Designing a minibinder for a sensor histidine kinase

A site made largely of beta strands poses an awkward chemical problem: nonpolar, polar and charged side chains lie side by side, and a binder must cover the greasy ones without stranding the rest away from water. Here the site belongs to a sensor histidine kinase from a Calditrichota bacterium, and the binder has 66 residues.

Target sequence: MQERTVDLRNLVKQIVEQKQLNANLSLEFDCTLQTTDHIPLVKVINYIMNYLSPLSSNKMEISLNAAEDSYLLSFIVATDKTELEPINEQVKTVLADYHGTLSVIHEQGKYVQIQVKFE

Starting binder: QEKEIKGLEQLYVRKKGKRYQIPIIPLEIGDKISILVQLVTPDGKFISFDNSDNPLEEALEFIEKL

The predicted pose of the binder on its target:
């Protein structure tokens, strides 16, 4: 089974376009992963977008930033909602296969941010 | 530099050979608009500056003290 290079910038752009998601993007180049199967990662990204988009009627703010030893993929929506549904735990299990960890930041009355850090 | 069809704004600052990234994020709820400024550190963390009239200035001051 052959490993393939997955370009995170291109992957996120593709999903945003396919969903016609109302988003502002800042996606750094050269953020790549090696994997034999990228489809589960597409499903996780789609899940995150579907989780966040009902929380706000405005643009989702999506960034991809390269740090020294990691890539940070961040999704932010402005929302005044006070309670969030729990994230499906299987998402965290899937992300671990890509060396990814998920964090949810909820600043009540301001925004929800989901970040995925790939190490 | 970002080429933007639909751009989220970021500033980039270098200090002592380290690159810092500063996303500037509009937050709109109804008719109210505010600005979230975050700092992406070289070690892969987000620091948020949304508690003052000058969140970008706070982020830049944070970098200057490093």
């Amino acid at each position: 089974m052959q490993e393939r290079t997955v370009d995170l910038r291109n992957l996120v752009k593709q999903i945003v376009e396919q969903k016609q998601l109302n988003a502002n993007l800042s996606l750094e180049f050269d953020c790549t992963l090696q994997t034999t199967d990228h489809i589960p990662l597409v499903k996780v990204i789609n899940y995150i977008m579907n989780y966040l988009s009902p929380l706000s009627s405005n643009k989702m703010e999506i960034s991809l930033n390269a740090a020294e030893d990691s890539y940070l993929l961040s999704f932010i929506v402005a929302t005044d909602k006070t309670e969030l549904e729990p994230i499906n735990e299987q998402v965290k299990t899937v992300l671990a296969d890509y060396h990814g960890t998920l964090s949810v930041i909820h600043e009540q009355g301001k925004y929800v941010q989901i970040q995925v850090k790939f190490e | 530099q970002e080429k933007e069809i639909k751009g989220l704004e970021q500033l980039y600052v270098r200090k002592k050979g380290k690159r810092y990234q500063i996303p500037i994020i509009p937050l709109e709820i109804g008719d109210k608009i505010s600005i979230l400024v975050q700092l992406v550190t070289p070690d892969g963390k987000f620091i948020s500056f949304d508690n003052s009239d000058n969140p970008l200035e706070e982020a830049l001051e944070f970098i200057e003290k490093l």

All structures and changes in binding described here are a model's predictions, and none has been measured. Swaps are always in the binder, and each variant is made from and compared with the baseline, the best design so far.

Problem 1. What follows from E28D + L36I + D43I, in strand 2, strand 3 and a loop? Solution. The predicted effect is strongly negative. The shorter Asp28 keeps the backbone hydrogen bond to target Asn58 but stops packing against it, and binder Ile29 loses touch with target Asp80. Ile36 still meets target Tyr111, and Ile43 keeps the backbone bond to target Lys117. Looser packing may contribute, but no swap can be singled out.

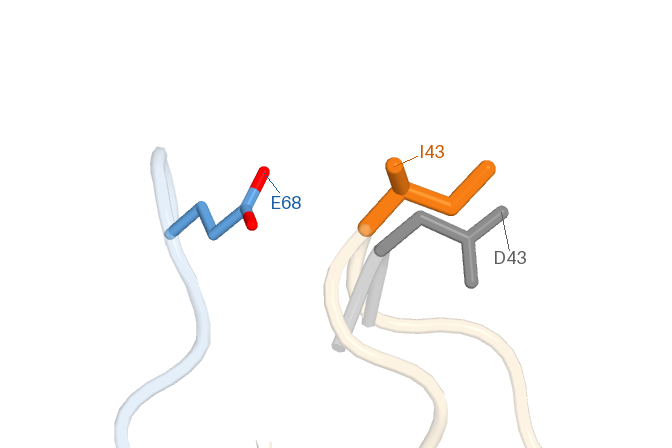
D43I near target Glu68, with the old side chain gray, the new one orange and target residues blue. Throughout, dashed lines are the polar contacts of just the one model drawn; the text counts only contacts that most of the models share.

Problem 2. How does the binder fare with G7Q + L36A + P42K? Solution. It is expected to be a much weaker binder, and the model finds no reliable placement for it. In the baseline, loop residue Gly7 grazes target Asn24 and Leu25, Leu36 rests on target Tyr111, and loop residue Pro42 lies against target Glu68, their backbones hydrogen-bonded. Lost nonpolar surface or altered loop shapes could be responsible.

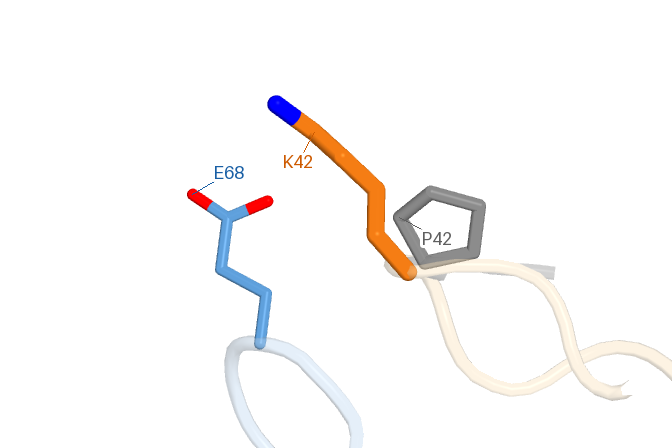
P42K and target Glu68.

Problem 3. What does R19E + E28M + V40T do in strands 2 and 3? Solution. This is predicted to be severely damaging, leaving the binding position uncertain. Binder Arg19 forms a salt bridge with target Glu28, so glutamate would put like charges together. The other swaps alter binder Glu28, which lies against target Asn58, and Val40, which meets target Asn65. Repulsion is plausible but not isolated.

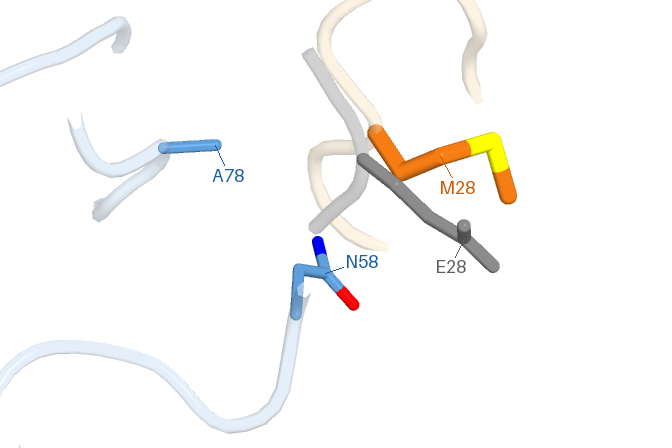
E28M with target Asn58 and Ala78.

Problem 4. What comes of the loop swap L8M? Solution. The predicted effect is positive, and this variant becomes the baseline. Leu8 packs against target Asn24, Leu25, Ser26 and Glu61. Met8 keeps the backbone hydrogen bond to Leu25 and the packing on Ser26 and Glu61, while shifting toward target Ile62 and Ser63. Its flexible, unbranched side chain probably fits across these strands more easily.

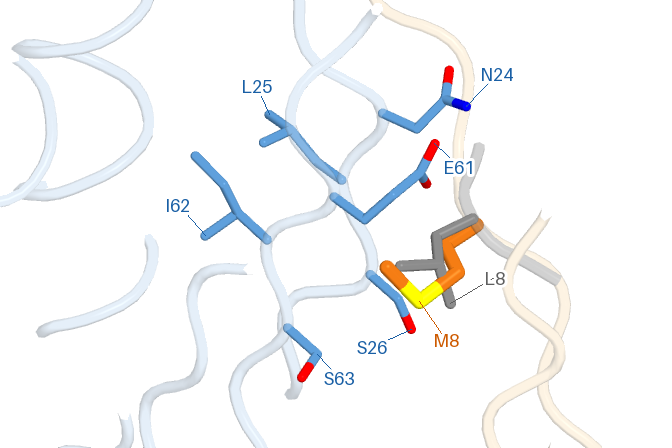
L8M among target Asn24, Leu25, Ser26, Glu61, Ile62 and Ser63.

Problem 5. How does I29V, in strand 2, affect the design? Solution. A weaker binder is expected. Ile29 nestles against target Ala78, Thr79, Asp80 and Lys110. Valine, one carbon smaller, holds the others but misses Lys110. That extra reach seems useful, perhaps because the hydrocarbon stem of lysine offers a packing surface.

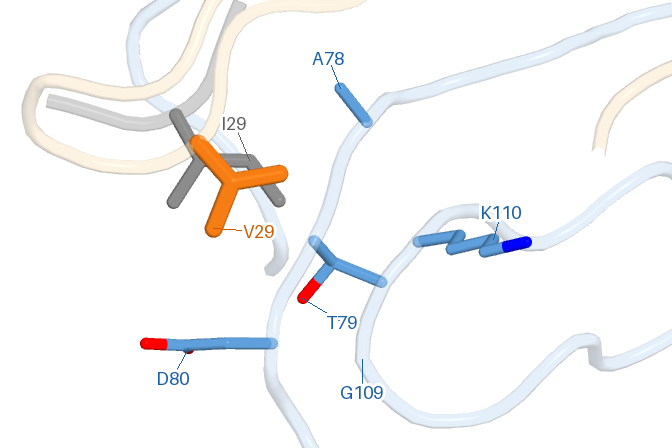
I29V with target Ala78, Thr79, Asp80 and Lys110.

Problem 6. What happens with Q38Y in strand 3? Solution. The swap is predicted to be highly damaging. Tyr38 hydrogen-bonds to target Gln113, as Gln38 does, and new contacts appear nearby. However, binder Gln10, Ile25 and Pro26 lose their packing on target Ser26, Ile76 and Glu61, respectively. The bulky ring may change how the binder sits.

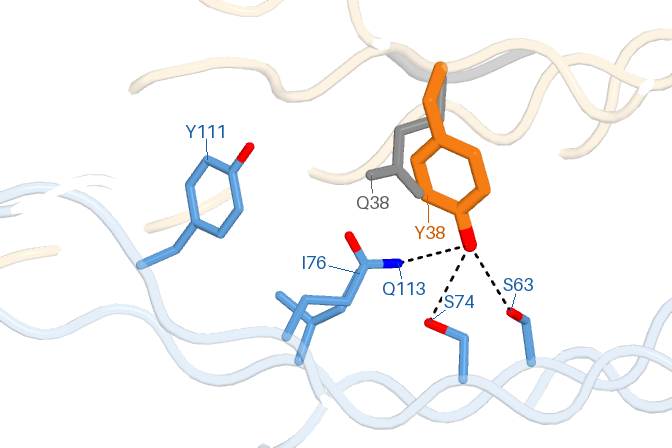
Q38Y near target Ile76, Tyr111 and Gln113.

Problem 7. And what of Q38N? Solution. Here too the predicted effect is strongly negative. Asn38 retains the bond to target Gln113, but binder Pro26 leaves target Glu61, and binder Ser48 loses its hydrogen bond to target Tyr111. Gains at binder Leu36 and Asp50 do not compensate. The shorter amide may make its bond only by shifting its neighbours, suggesting that length matters.

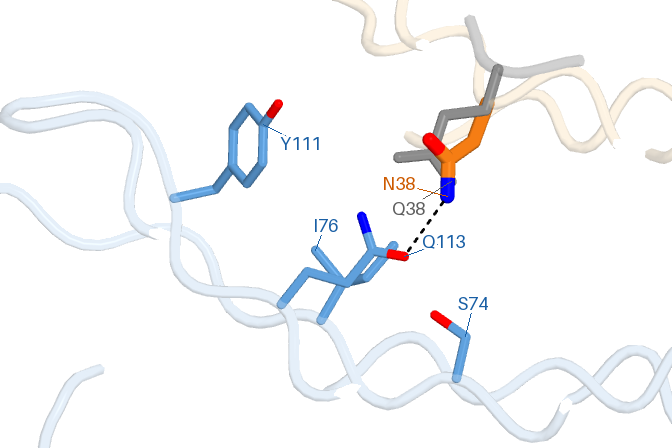
Q38N near target Ser74, Ile76, Tyr111 and Gln113.

Problem 8. What results from I5L + I29Y + G44W? Solution. Much weaker binding is expected, with no dependable model of the complex. In the baseline, loop residue Ile5 touches target Leu25, Ile29 fits beside target Ala78 and Lys110, and Gly44 in strand 4 bonds through its backbone to target Lys117. Either aromatic ring could crowd the interface, and replacing glycine may strain the backbone.

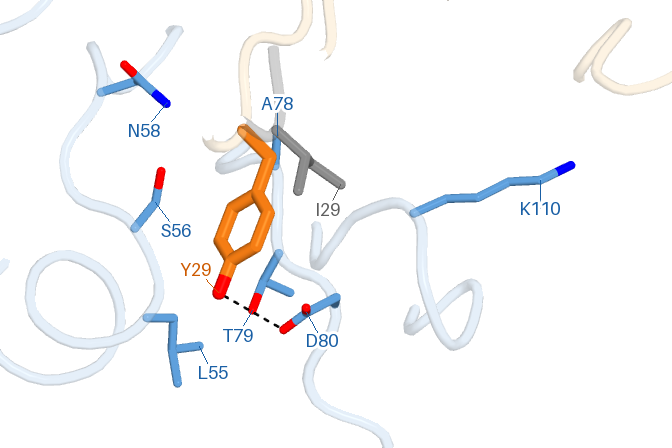
I29Y near target Asn58, Ala78, Thr79, Asp80 and Lys110.

Problem 9. How does L27W, in strand 2, turn out? Solution. It is predicted to be very damaging, and the binder can no longer be placed with confidence. Leu27 packs against target Ala78 and Tyr111. Tryptophan is also hydrophobic, but its broad, rigid rings probably do not fit a space suited to leucine.

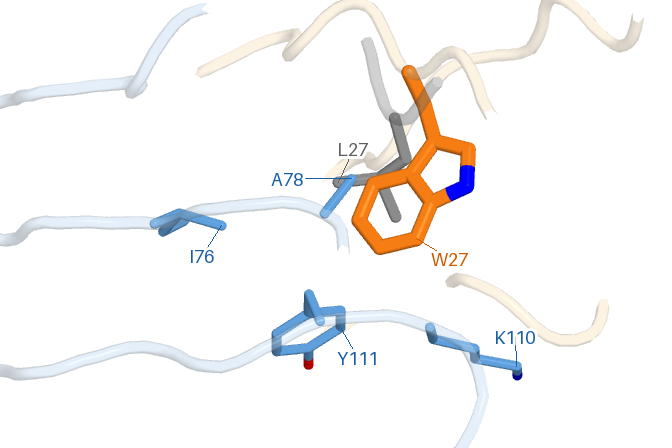
L27W with target Ile76, Ala78, Lys110 and Tyr111.

Problem 10. What is the effect of Q1E + I5F + Q38S? Solution. The predicted effect is heavily negative. Binder Gln1, Ile5 and Gln38 contact target Gln20, Leu25 and Gln113, respectively, and none of their replacements holds a lasting contact. Packing on target Ser26, Glu61 and Ile76 also suffers. Serine may be too short to reach Gln113, though the swaps near the binder's N-terminus could share the blame.

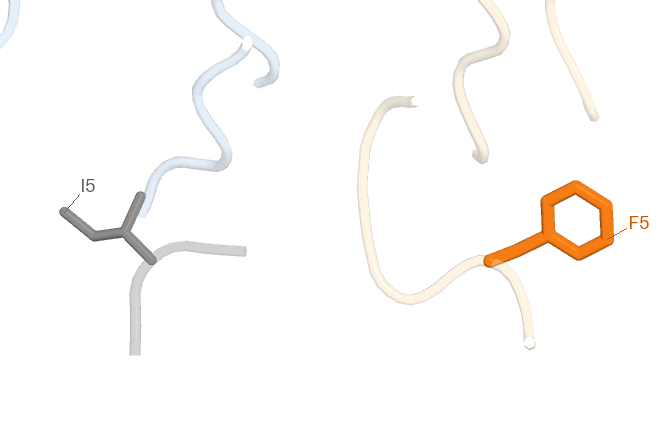
I5F, with the old binder laid onto the new pose and no target residue close enough to draw.

Problem 11. What does Q38E do? Solution. This variant is expected to be a far weaker binder, and no trustworthy arrangement emerges. Glutamate matches glutamine in length but cannot donate a side-chain hydrogen bond to target Gln113, and it brings a charge close to target Ile76 and Tyr111. Taken together, the swaps here suggest a need for both glutamine's size and its neutral amide.

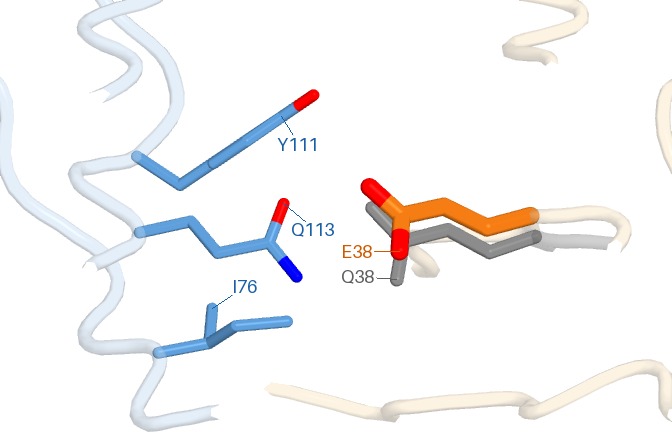
Q38E laid onto the earlier design's pose, with target Ile76, Tyr111 and Gln113.

Problem 12. How does K18D + R19S + P42L, in strand 2 and a loop, compare? Solution. The combination is predicted to be sharply damaging. Lys18 and Arg19 form salt bridges with target Glu68 and Glu28, whereas Asp18 and Ser19 make no stable contact. Leu42 keeps the backbone bond to target Glu68 without proline's packing, and binder Met8 loses much of its own packing. Binder Arg14 takes up target Glu28, apparently without making good these losses.

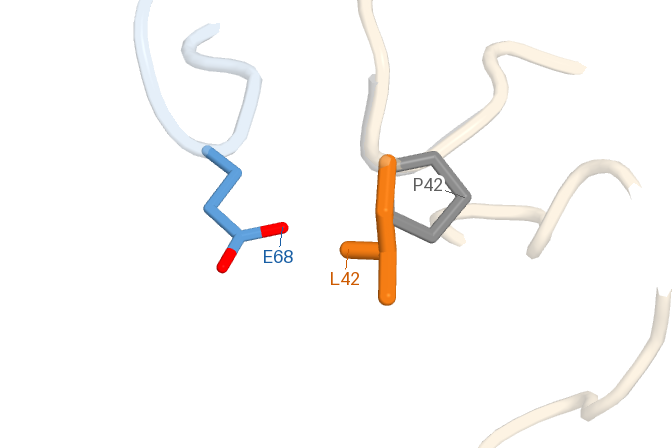
P42L beside target Glu68.

Problem 13. What follows from L36W in strand 3? Solution. The predicted effect is strongly negative, and the model cannot settle on a bound position. Leu36 lies against target Tyr111, as Leu27 does. Although aromatic rings can stack, tryptophan probably needs more room than this spot provides.

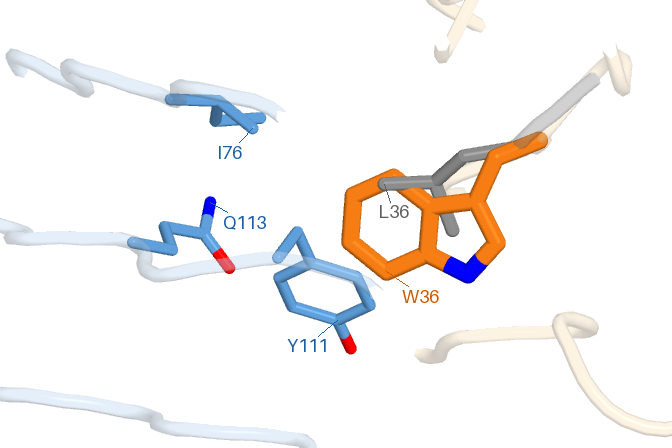
L36W near target Ile76, Tyr111 and Gln113.

Problem 14. What comes of Q21S + D43K + F62Y, in strand 2, a loop and the helix? Solution. It is predicted to be advantageous and becomes the new baseline. Lys43 keeps the backbone bond to target Lys117 and adds a salt bridge to target Glu68, which aspartate would repel. Ser21 hydrogen-bonds to target Asn65, replacing Gln21's packing there and its bond to the target Ala66 backbone. Neither Phe62 nor Tyr62 steadily touches the target. Elsewhere, binder Met8 gains a backbone bond to target Glu61, and binder Asp50 trades its salt bridge with target Lys110 for a hydrogen bond to target Tyr111. The new charge pair is an appealing explanation, but the swaps are not tested separately.

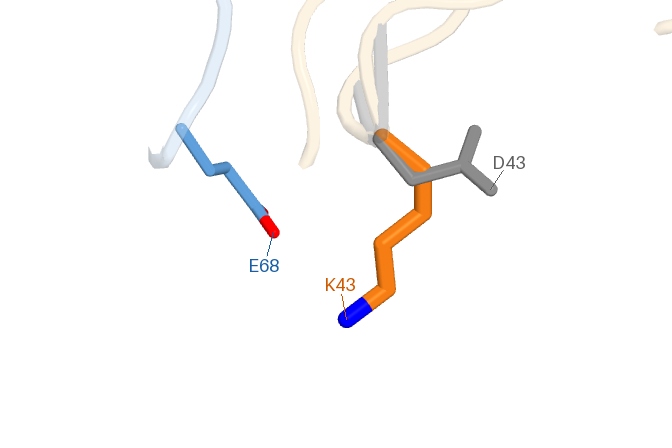
D43K beside target Glu68.

Problem 15. How does the binder respond to I29V + V40L + F46M? Solution. It is expected to be a weaker binder. Val29 again misses target Lys110. Leu40 packs more fully on target Asn65 and Leu72, but Met46 in strand 4 makes only glancing contacts, where Phe46 covers target Leu72, Ser74 and Gln115. The salt bridge from binder Lys43 also disappears. Since I29V alone is unfavorable in Problem 5, the other swaps' share is unclear.

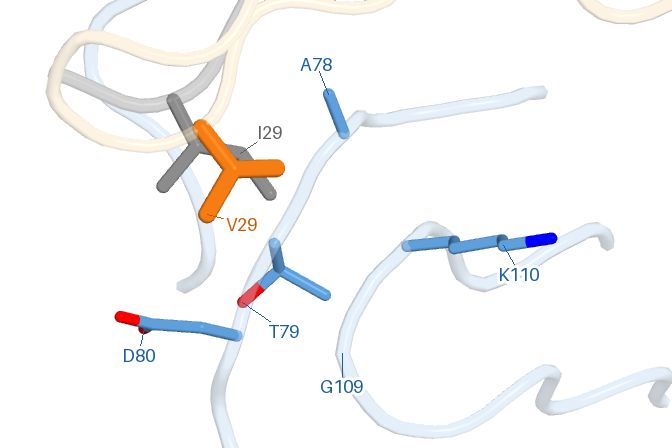
I29V with target Ala78, Thr79, Asp80 and Lys110.

Problem 16. What does I25L + P42I + D50T do in strand 2 and the loops? Solution. The predicted effect is decidedly negative, and by a wide margin. Leu25 preserves the packing on target Glu61 and Ile76. Thr50 replaces a like-charge encounter with target Glu107 by a hydrogen bond, but gives up Asp50's bonds to target Lys110 and Tyr111. Ile42 stops packing on target Glu68, while binder Lys43 loses its salt bridge and binder Gly44 its bond to target Lys117. Proline may hold this loop in shape, though it is never swapped alone.

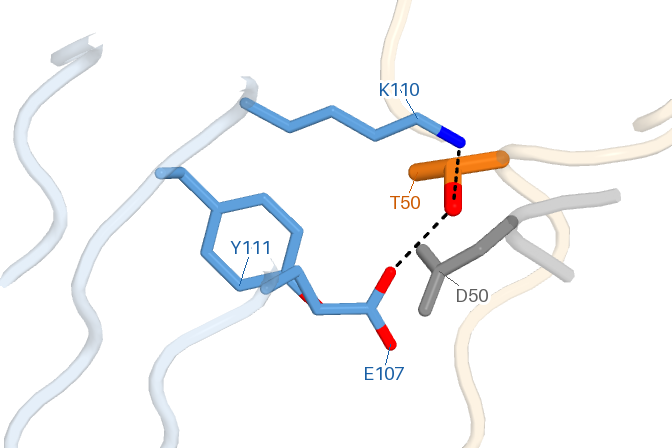
D50T with target Glu107, Lys110 and Tyr111.

Problem 17. What happens with M8R + L27R + G44N? Solution. These swaps are predicted to be severely damaging, with no convincing bound arrangement. Met8 packs on target Glu61 and Ser63, Leu27 on target Ala78 and Tyr111, and Gly44 bonds to target Lys117. The arginines put charge where nonpolar side chains sit, and asparagine may disturb the backbone at 44, but their contributions cannot be separated.

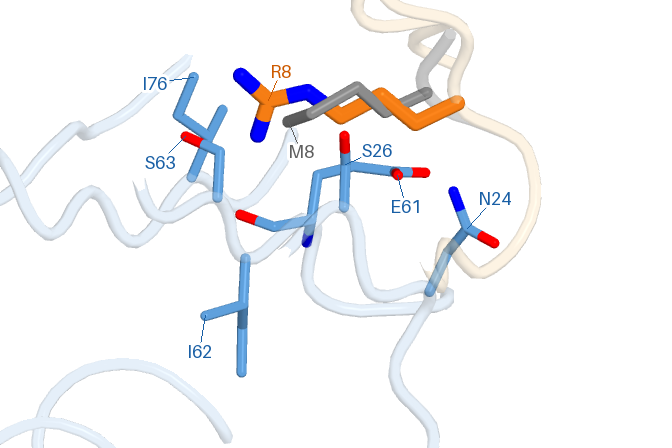
M8R laid onto the earlier design's pose, with target Asn24, Ser26, Glu61, Ile62, Ser63 and Ile76.

The best design overall is the variant from Problem 14, carrying L8M + Q21S + D43K + F62Y. Its interface is modelled with confidence, and it is expected to be a much stronger binder than the starting design.

Final binder: QEKEIKGMEQLYVRKKGKRYSIPIIPLEIGDKISILVQLVTPKGKFISFDNSDNPLEEALEYIEKL

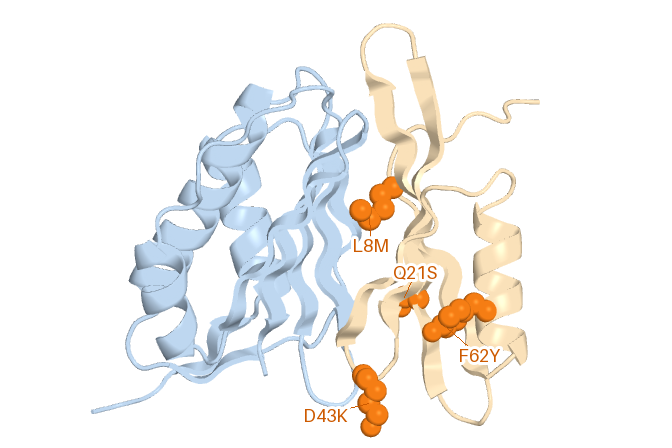
The final complex, with the target pale blue, the binder pale orange and side chains that differ from the start as orange spheres.

For this target, the predictions favor closely fitted nonpolar side chains: flexible methionine at binder position 8, leucines at 27 and 36 against target Tyr111, and isoleucine at 29 reaching target Lys110. Position 38 prefers glutamine, bonded to target Gln113, over every alternative tried. With less certainty, because they change only in combinations, the predictions favor positive charges at 18, 19 and 43 facing target Glu68 and Glu28, serine at 21, proline at 42, glycine at 44 and phenylalanine at 46. They argue against tryptophan at 27 or 36, trimming Ile29, and resizing or charging Gln38, even where its hydrogen bond survives.